# Fitting a nanobody to ribonuclease VapC

How do you grip a surface where oily side chains sit right beside charged ones? Burying a nonpolar group generally helps, but stripping water from a charge costs energy unless a suitable partner takes its place. That is the problem at this site on ribonuclease VapC from Halobacteria, where a helix, strands and loops come together.

The target sequence, possibly one domain of the protein: MFVDTNALFAYFYRGSSQHDEARVAIEAIGDGELPYNPLVTNQYVLDEVVTLLLSRADCRAAHEALETILNEPTFRVLDVSPGLVEHAIEQFRRYDDQAISLTDHVIAVQADERGIDHLFTYDGDFRTFGITVVPHSA

The starting nanobody: QVQLVESGGGLVQAGDSLRLSCAASGRTLDVPLMGWFRQAPGKERERVASIAVVLGETDYADSVKGRFTISRDNAKRTLYLQMNTLKPEDTAVYYCAARDLRKNDYWGQGTQVTVSS

Structure prediction before any mutation:
Amino acid sequence: MFVDTNALFAYFYRGSSQHDEARVAIEAIGDGELPYNPLVTNQYVLDEVVTLLLSRADCRAAHEALETILNEPTFRVLDVSPGLVEHAIEQFRRYDDQAISLTDHVIAVQADERGIDHLFTYDGDFRTFGITVVPHSA
Amino acid sequence: QVQLVESGGGLVQAGDSLRLSCAASGRTLDVPLMGWFRQAPGKERERVASIAVVLGETDYADSVKGRFTISRDNAKRTLYLQMNTLKPEDTAVYYCAARDLRKNDYWGQGTQVTVSS
């Protein structure tokens, strides 16, 4: 299962309205109770989450999130290659009528290339790419 | 502690439908996984269906896939099993189950479903 910035932010930021839900889901995945171990993300998402925690929470929260994502077996951080970025830019150009970030295009292209068909996000716009969004209420 | 109470069982004819309910109470906030199990006389308890409470993802035993639907009403903290096209082999005691983040299992008392031919 791929995981995006807003789901990880919900997990690490106790002030998030989705924090308790994200915590229950991610801890159950990490403990092997749910079948989605590891949670896959990439270097762009890592940058965004840490940056957002610096801005919206504090320096300690951002450093703890960085160490958790890099060191816990629950998470796997993929590289973002130049070829992946080129493919995402091509897709971004095709979706010229939608406010979808380039990072979101990178996630969608990388998930497809890796055969990852589920995305943990609170952003339902990802359904545009044909990926299964969880939670289904998003 | 989580308490689970099943209802909706009964005697039906083959081809009929039933809906089972499971009322959950107590400390339900830390319950990532719920499901329905069944046990026929002289057999082991088997998983029928499960739901990831937060994610909404479901899984079914092959014997019930396409006929049974698990769902949850989060506001009422109620788990459902809609059983369509019932067969005599579906005859069993049906149990609601939950697993918390500490890997404790909670079981209801069960509800009898009997399907006559």

Every structure and binding change here comes from a computer prediction, not a lab measurement. A script picks the mutations, and each round is compared with the best design so far, called the reference. Mutations are always in the nanobody, whose binding loops are CDR1, CDR2 and CDR3. Numbering runs sequentially along each chain rather than by an antibody scheme.

## Round 1: L29M and V31Y

In CDR1, L29 and V31 only graze target V24. What happens with methionine and tyrosine in their places?

Predicted affinity decreases, and the starting design remains the reference. The variant has no reliable placement on the target, so contacts cannot explain the loss.

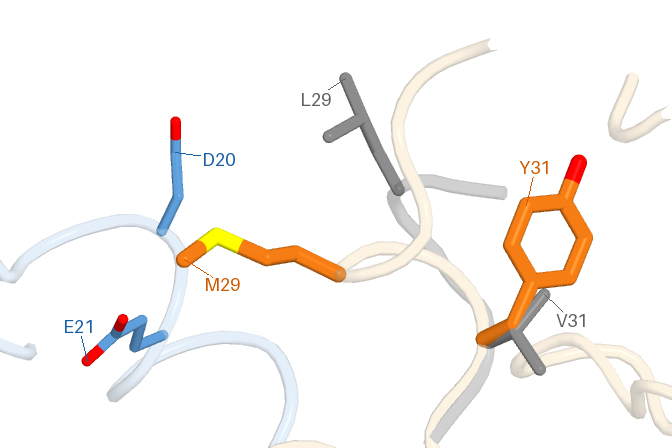
L29M and V31Y near target D20 and E21, with old side chains in gray, new ones in orange and target residues in blue. Only one of the repeated predictions is pictured each time, with dashes for its possible hydrogen bonds; only those that persist from model to model count as bonds in the text.

## Round 2: L55Y

L55 in CDR2 nestles against target A25, Y36, F120 and V134, and its backbone hydrogen-bonds to that of target H136. How does tyrosine fare here?

It is predicted to diminish binding sharply, leaving no convincing complex. This pocket is largely nonpolar, and burying a hydroxyl in it may be costly.

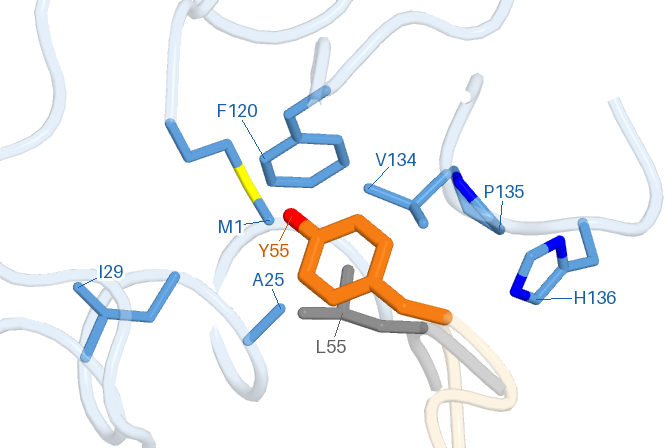
L55Y laid onto the reference pose, with target A25, I29, F120 and V134.

## Round 3: L55F and E57Q

Beside the pocket holding L55, the binder's E57 touches target Y36, V134 and H136 and hydrogen-bonds to target H118 and H136. What if L55 becomes phenylalanine and E57 glutamine?

The pair comes out far behind in the prediction, with an uncertain pose. Losing the carboxylate could disturb the histidine bonds, but neither mutation is tested alone.

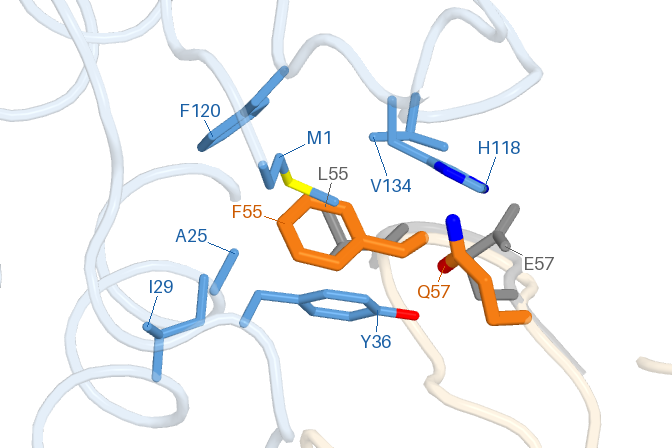
L55F and E57Q with target Y36, H118, F120 and V134.

## Round 4: V54D

V54 in CDR2 lies against E21, V24 and A25 of the target helix. Can aspartate take its place?

Predicted affinity falls steeply, and no clear binding mode emerges. A negative charge probably sits poorly between nonpolar side chains and a glutamate.

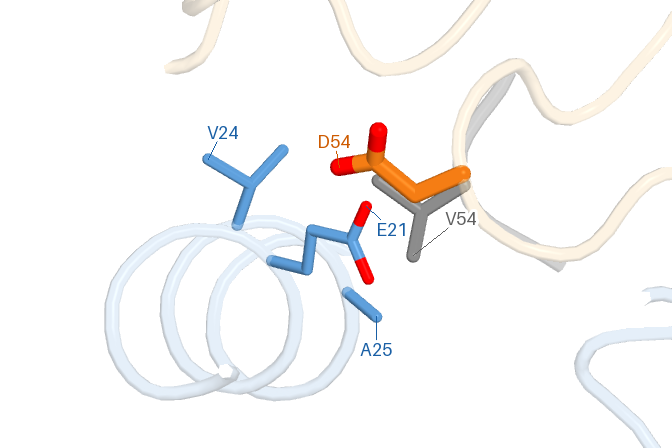
V54D laid onto the reference pose, with target E21, V24 and A25.

## Round 5: R99G

R99 in CDR3 rests on target E33 and forms a salt bridge with it. What does trimming it to glycine do?

The mutation is predicted to be very damaging, and the docking becomes unreliable. Glycine cannot pair with the glutamate, and it may also loosen the loop.

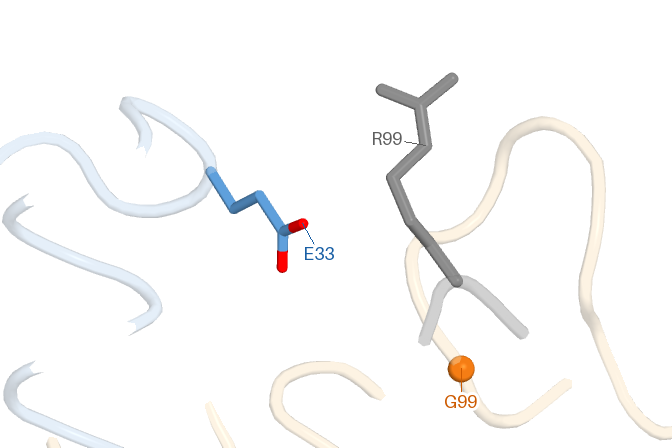
R99G beside target E33.

## Round 6: G56N

G56 in CDR2 makes only glancing contact with target H136. Does an asparagine side chain make a difference?

It is predicted to boost binding, and G56N joins the reference. N56 hydrogen-bonds to the backbone of target H136. Nearby, E57 gains a hydrogen bond to target Y36, while L55 loses contact with target A25. The added polar bonds plausibly account for the gain.

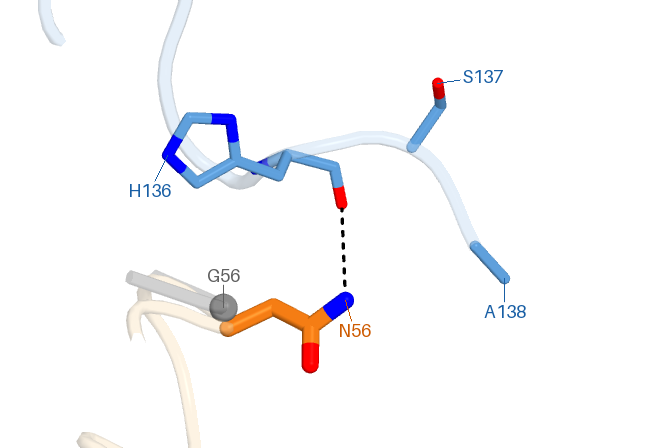
G56N with target H136, S137 and A138.

## Round 7: P32E and R99Q

P32 in CDR1 sits on target V24 and A28, while R99 pairs with target E33. How do glutamate at 32 and glutamine at 99 compare?

Predicted affinity decreases greatly, with no dependable pose to inspect. Either could be responsible: one brings charge to a nonpolar patch, and the other removes a salt bridge.

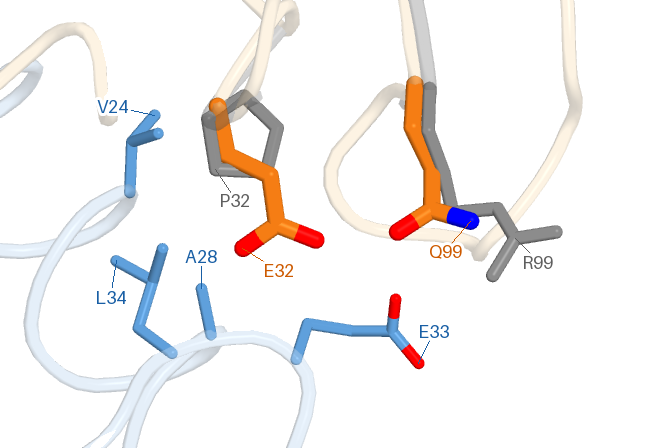
P32E and R99Q laid onto the reference pose, with target V24, A28, E33 and L34.

## Round 8: P32A and L55V

P32 covers target V24 and A28, and L55 now meets target L34, Y36, F120 and V134. What if they shrink to alanine and valine?

This variant lands far behind in the prediction, its placement unresolved. Valine may not reach into the pocket, and alanine lacks proline's rigidity, though their effects cannot be separated.

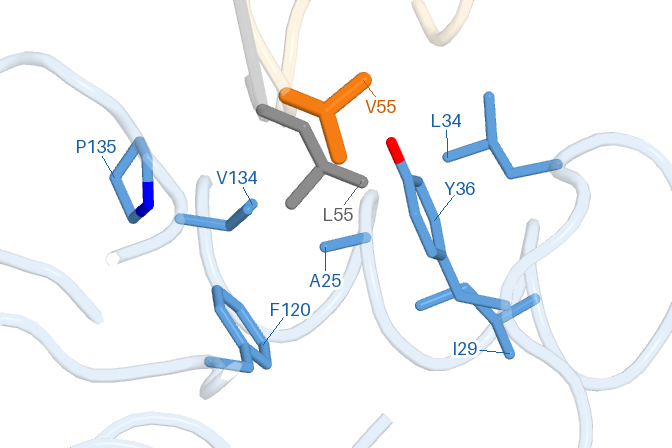
L55V with target L34, Y36, F120 and V134.

## Round 9: D30R

D30 in CDR1 forms a salt bridge with target R23. What comes of reversing its charge?

The switch is predicted to diminish binding severely. No trustworthy structure results, but the likely cause is that an attractive pair becomes two repelling arginines.

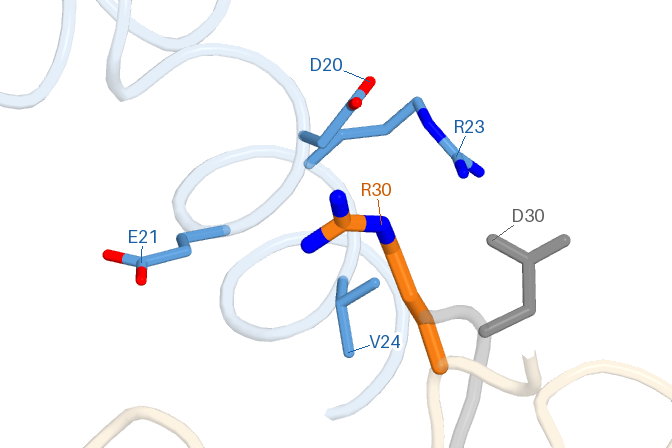
D30R with target D20, E21, R23 and V24.

## Round 10: A52I and L55F

A52 in CDR2 touches target L34, as does L55 from its pocket beside target Y36, F120 and V134. How does the site respond to the larger isoleucine and phenylalanine?

Predicted affinity increases, and both mutations are carried forward. I52 stays against target L34. F55 leaves that residue but keeps the other pocket contacts and the backbone bond, adding target M1, A25, I29 and P135.

Fuller nonpolar packing is the likely benefit, though the credit belongs to the pair. Evidently the ring can fit, so the loss in round 3 may reflect E57Q or the absence of I52 and N56.

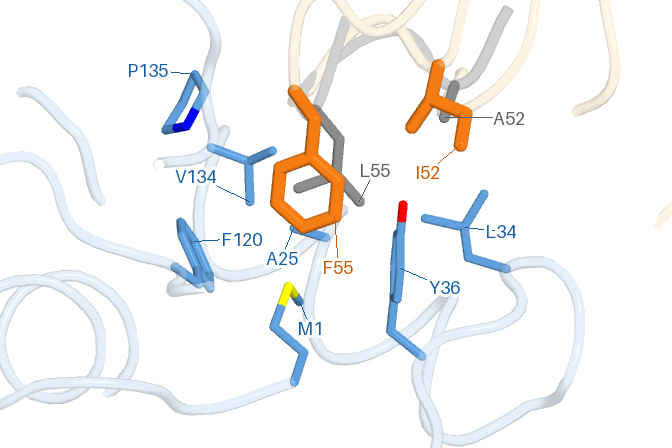
A52I and L55F with target M1, A25, L34, Y36, F120, V134 and P135.

## Round 11: P32E

P32 still lies across target V24 and A28. What does glutamate do here when R99 is left intact?

Even alone, it is predicted to be highly damaging, and the nanobody finds no well-defined position. This nonpolar face of the helix probably offers nothing to offset burying a carboxylate.

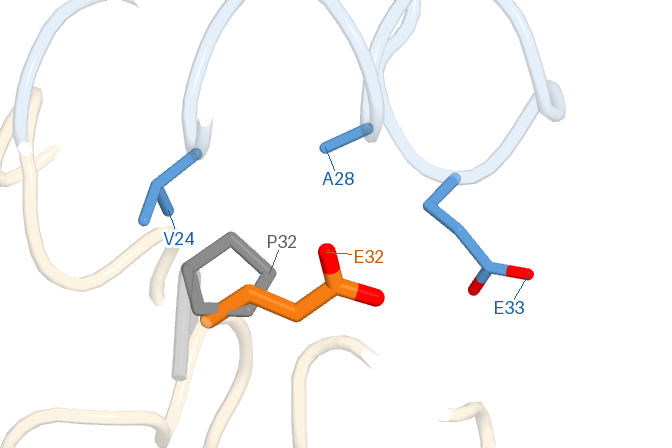
P32E with target V24, A28 and E33.

## Round 12: I52L and F55L

I52 leans on target L34, and F55 fills the pocket around target F120 and V134. Can leucine serve at both positions?

Predicted affinity drops a long way, and the pose is doubtful. Leucine at 55 docks in earlier references, so the lost ring may be only part of the story. The different branching at 52 could matter too.

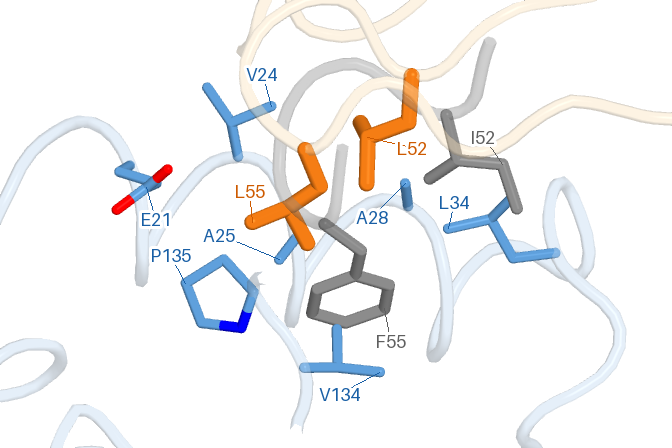
I52L and F55L with target A25, A28, L34, V134 and P135.

## Round 13: F55I and N56L

F55 occupies the pocket, while N56 now just brushes target H136, S137 and A138, without its earlier hydrogen bond. What about isoleucine at 55 and leucine at 56?

Together they are predicted to diminish binding greatly, and the new contacts cannot be assigned. Isoleucine may underfill the pocket, and leucine has no polar side chain to offer the target's tail.

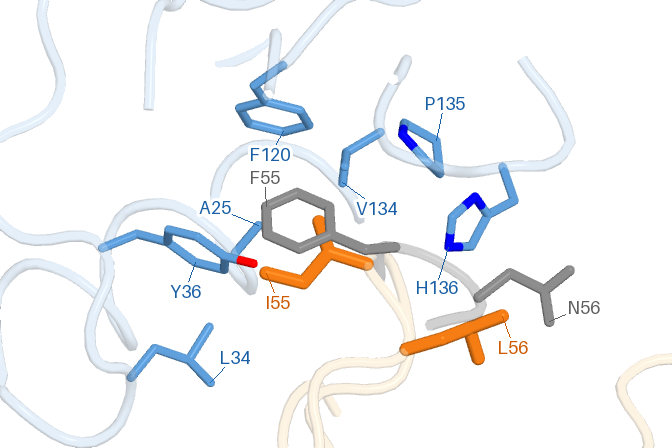
F55I and N56L with target Y36, F120, V134, P135 and H136.

## Round 14: L29S and R99K

L29 skims target V24, and R99 now touches target E33 without a salt bridge. What follows from serine at 29 and lysine at 99?

The pair comes out ahead in the prediction and becomes part of the reference. S29 still only skims target V24, and K99 keeps a positive side chain against target E33. Such similar contacts do not explain the gain or show which mutation supplies it.

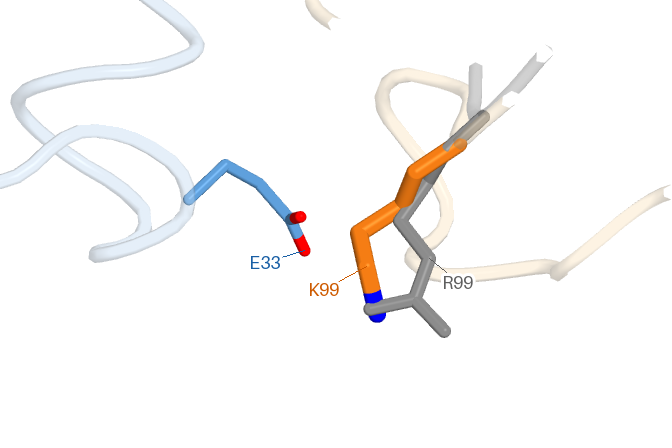
R99K beside target E33.

## Round 15: F55Y and L101V

F55 sits in the nonpolar pocket, and L101 in CDR3 spans target V24, E27 and A28. How do tyrosine at 55 and valine at 101 perform?

Predicted affinity decreases sharply, with no credible arrangement of the complex. As in round 2, the hydroxyl is a suspect, and the shorter valine may also lose touch with the helix.

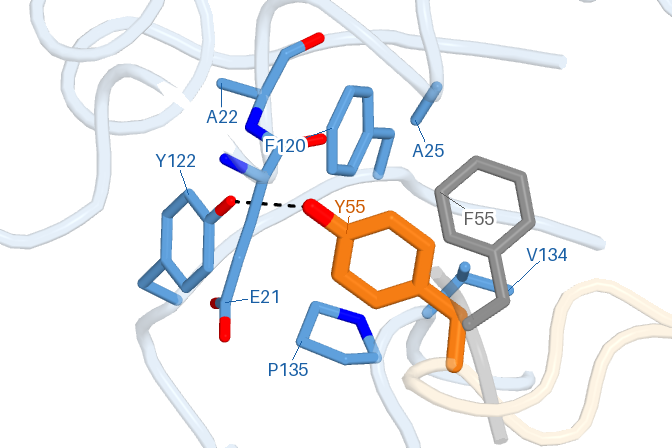
F55Y with target A25, F120, Y122, V134 and P135.

## Round 16: P32Y and L33K

P32 contacts target V24 and A28, while the binder's L33 has no consistent partner on the target. What changes with tyrosine at 32 and lysine at 33?

The pair is predicted to be tolerated, with about the same affinity, so the reference stays as it is. Y32 meets target A28, E33 and L34 and hydrogen-bonds to that glutamate, while K33 makes no lasting contact.

Elsewhere, N56 regains its bond to the backbone of target H136, and the binder's K103 gains a salt bridge to target E33. However, E57 loses its bonds to target H118 and H136, and K99 parts from target E33. These gains and losses may roughly cancel.

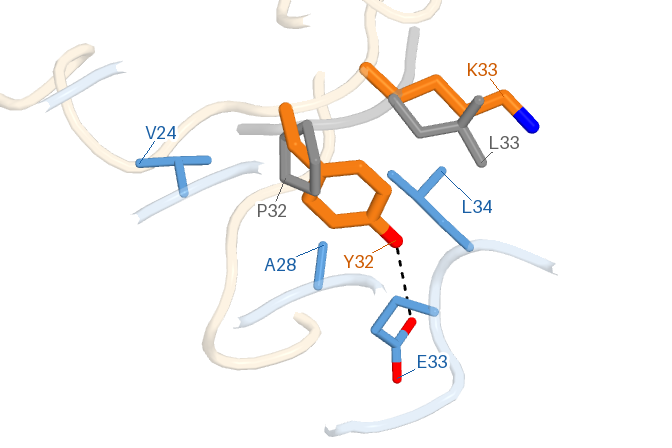
P32Y and L33K with target V24, A28, E33 and L34.

## Round 17: N56S and K99D

N56 lightly touches target H136, S137 and A138, and K99 rests against target E33. Where do serine at 56 and aspartate at 99 leave the design?

It falls far behind in the prediction and has no settled pose. Repulsion between D99 and target E33 is a reasonable guess, although serine may contribute.

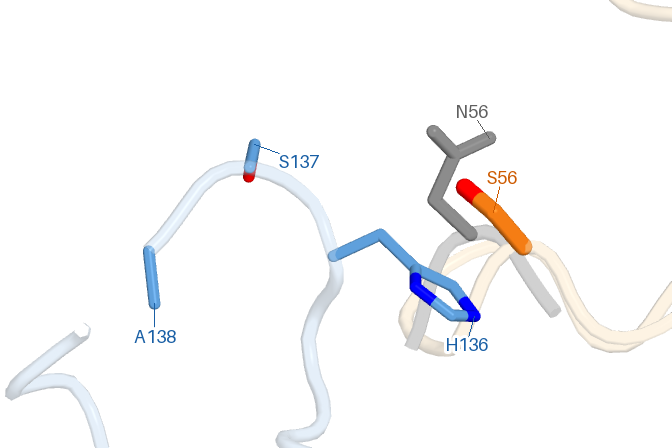
N56S with target H136, S137 and A138.

## The resulting design

The best design overall is the reference from round 14, carrying L29S, A52I, L55F, G56N and R99K. It comes out far ahead of the starting nanobody in the prediction, though confidence in its modelled interface is only moderate.

Its sequence: QVQLVESGGGLVQAGDSLRLSCAASGRTSDVPLMGWFRQAPGKERERVASIIVVFNETDYADSVKGRFTISRDNAKRTLYLQMNTLKPEDTAVYYCAAKDLRKNDYWGQGTQVTVSS

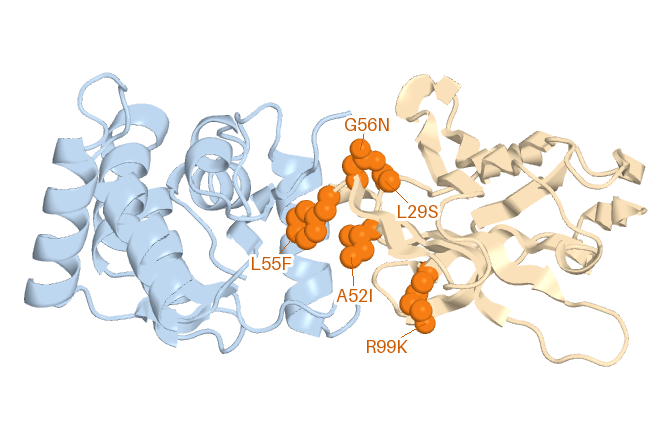
The whole final complex, with the target in pale blue, the binder in pale orange and side chains that differ from the start as orange spheres.

## What this target wants from a binder

The predictions favor a nonpolar center built on CDR2. Phenylalanine at binder position 55, paired with isoleucine at 52, fills the pocket around target Y36, F120 and V134 while its backbone bonds to target H136. The binder's V54, P32 and L101 cover the target helix around V24, A25 and A28. Position 32 also accepts tyrosine, at least alongside L33K.

Around that center, they favor matched polar groups: aspartate at 30 for target R23, glutamate at 57 for target Y36, H118 and H136, and positive side chains at 99 and 103 near target E33. Asparagine is preferred to glycine at 56, although its hydrogen bond comes and goes.

The clearest things to avoid, each predicted to be damaging alone, are glutamate at 32, aspartate at 54, tyrosine at 55, arginine at 30 and glycine at 99. Valine or isoleucine at 55 and an acid at 99 also look unfavorable, but that evidence comes only from paired mutations.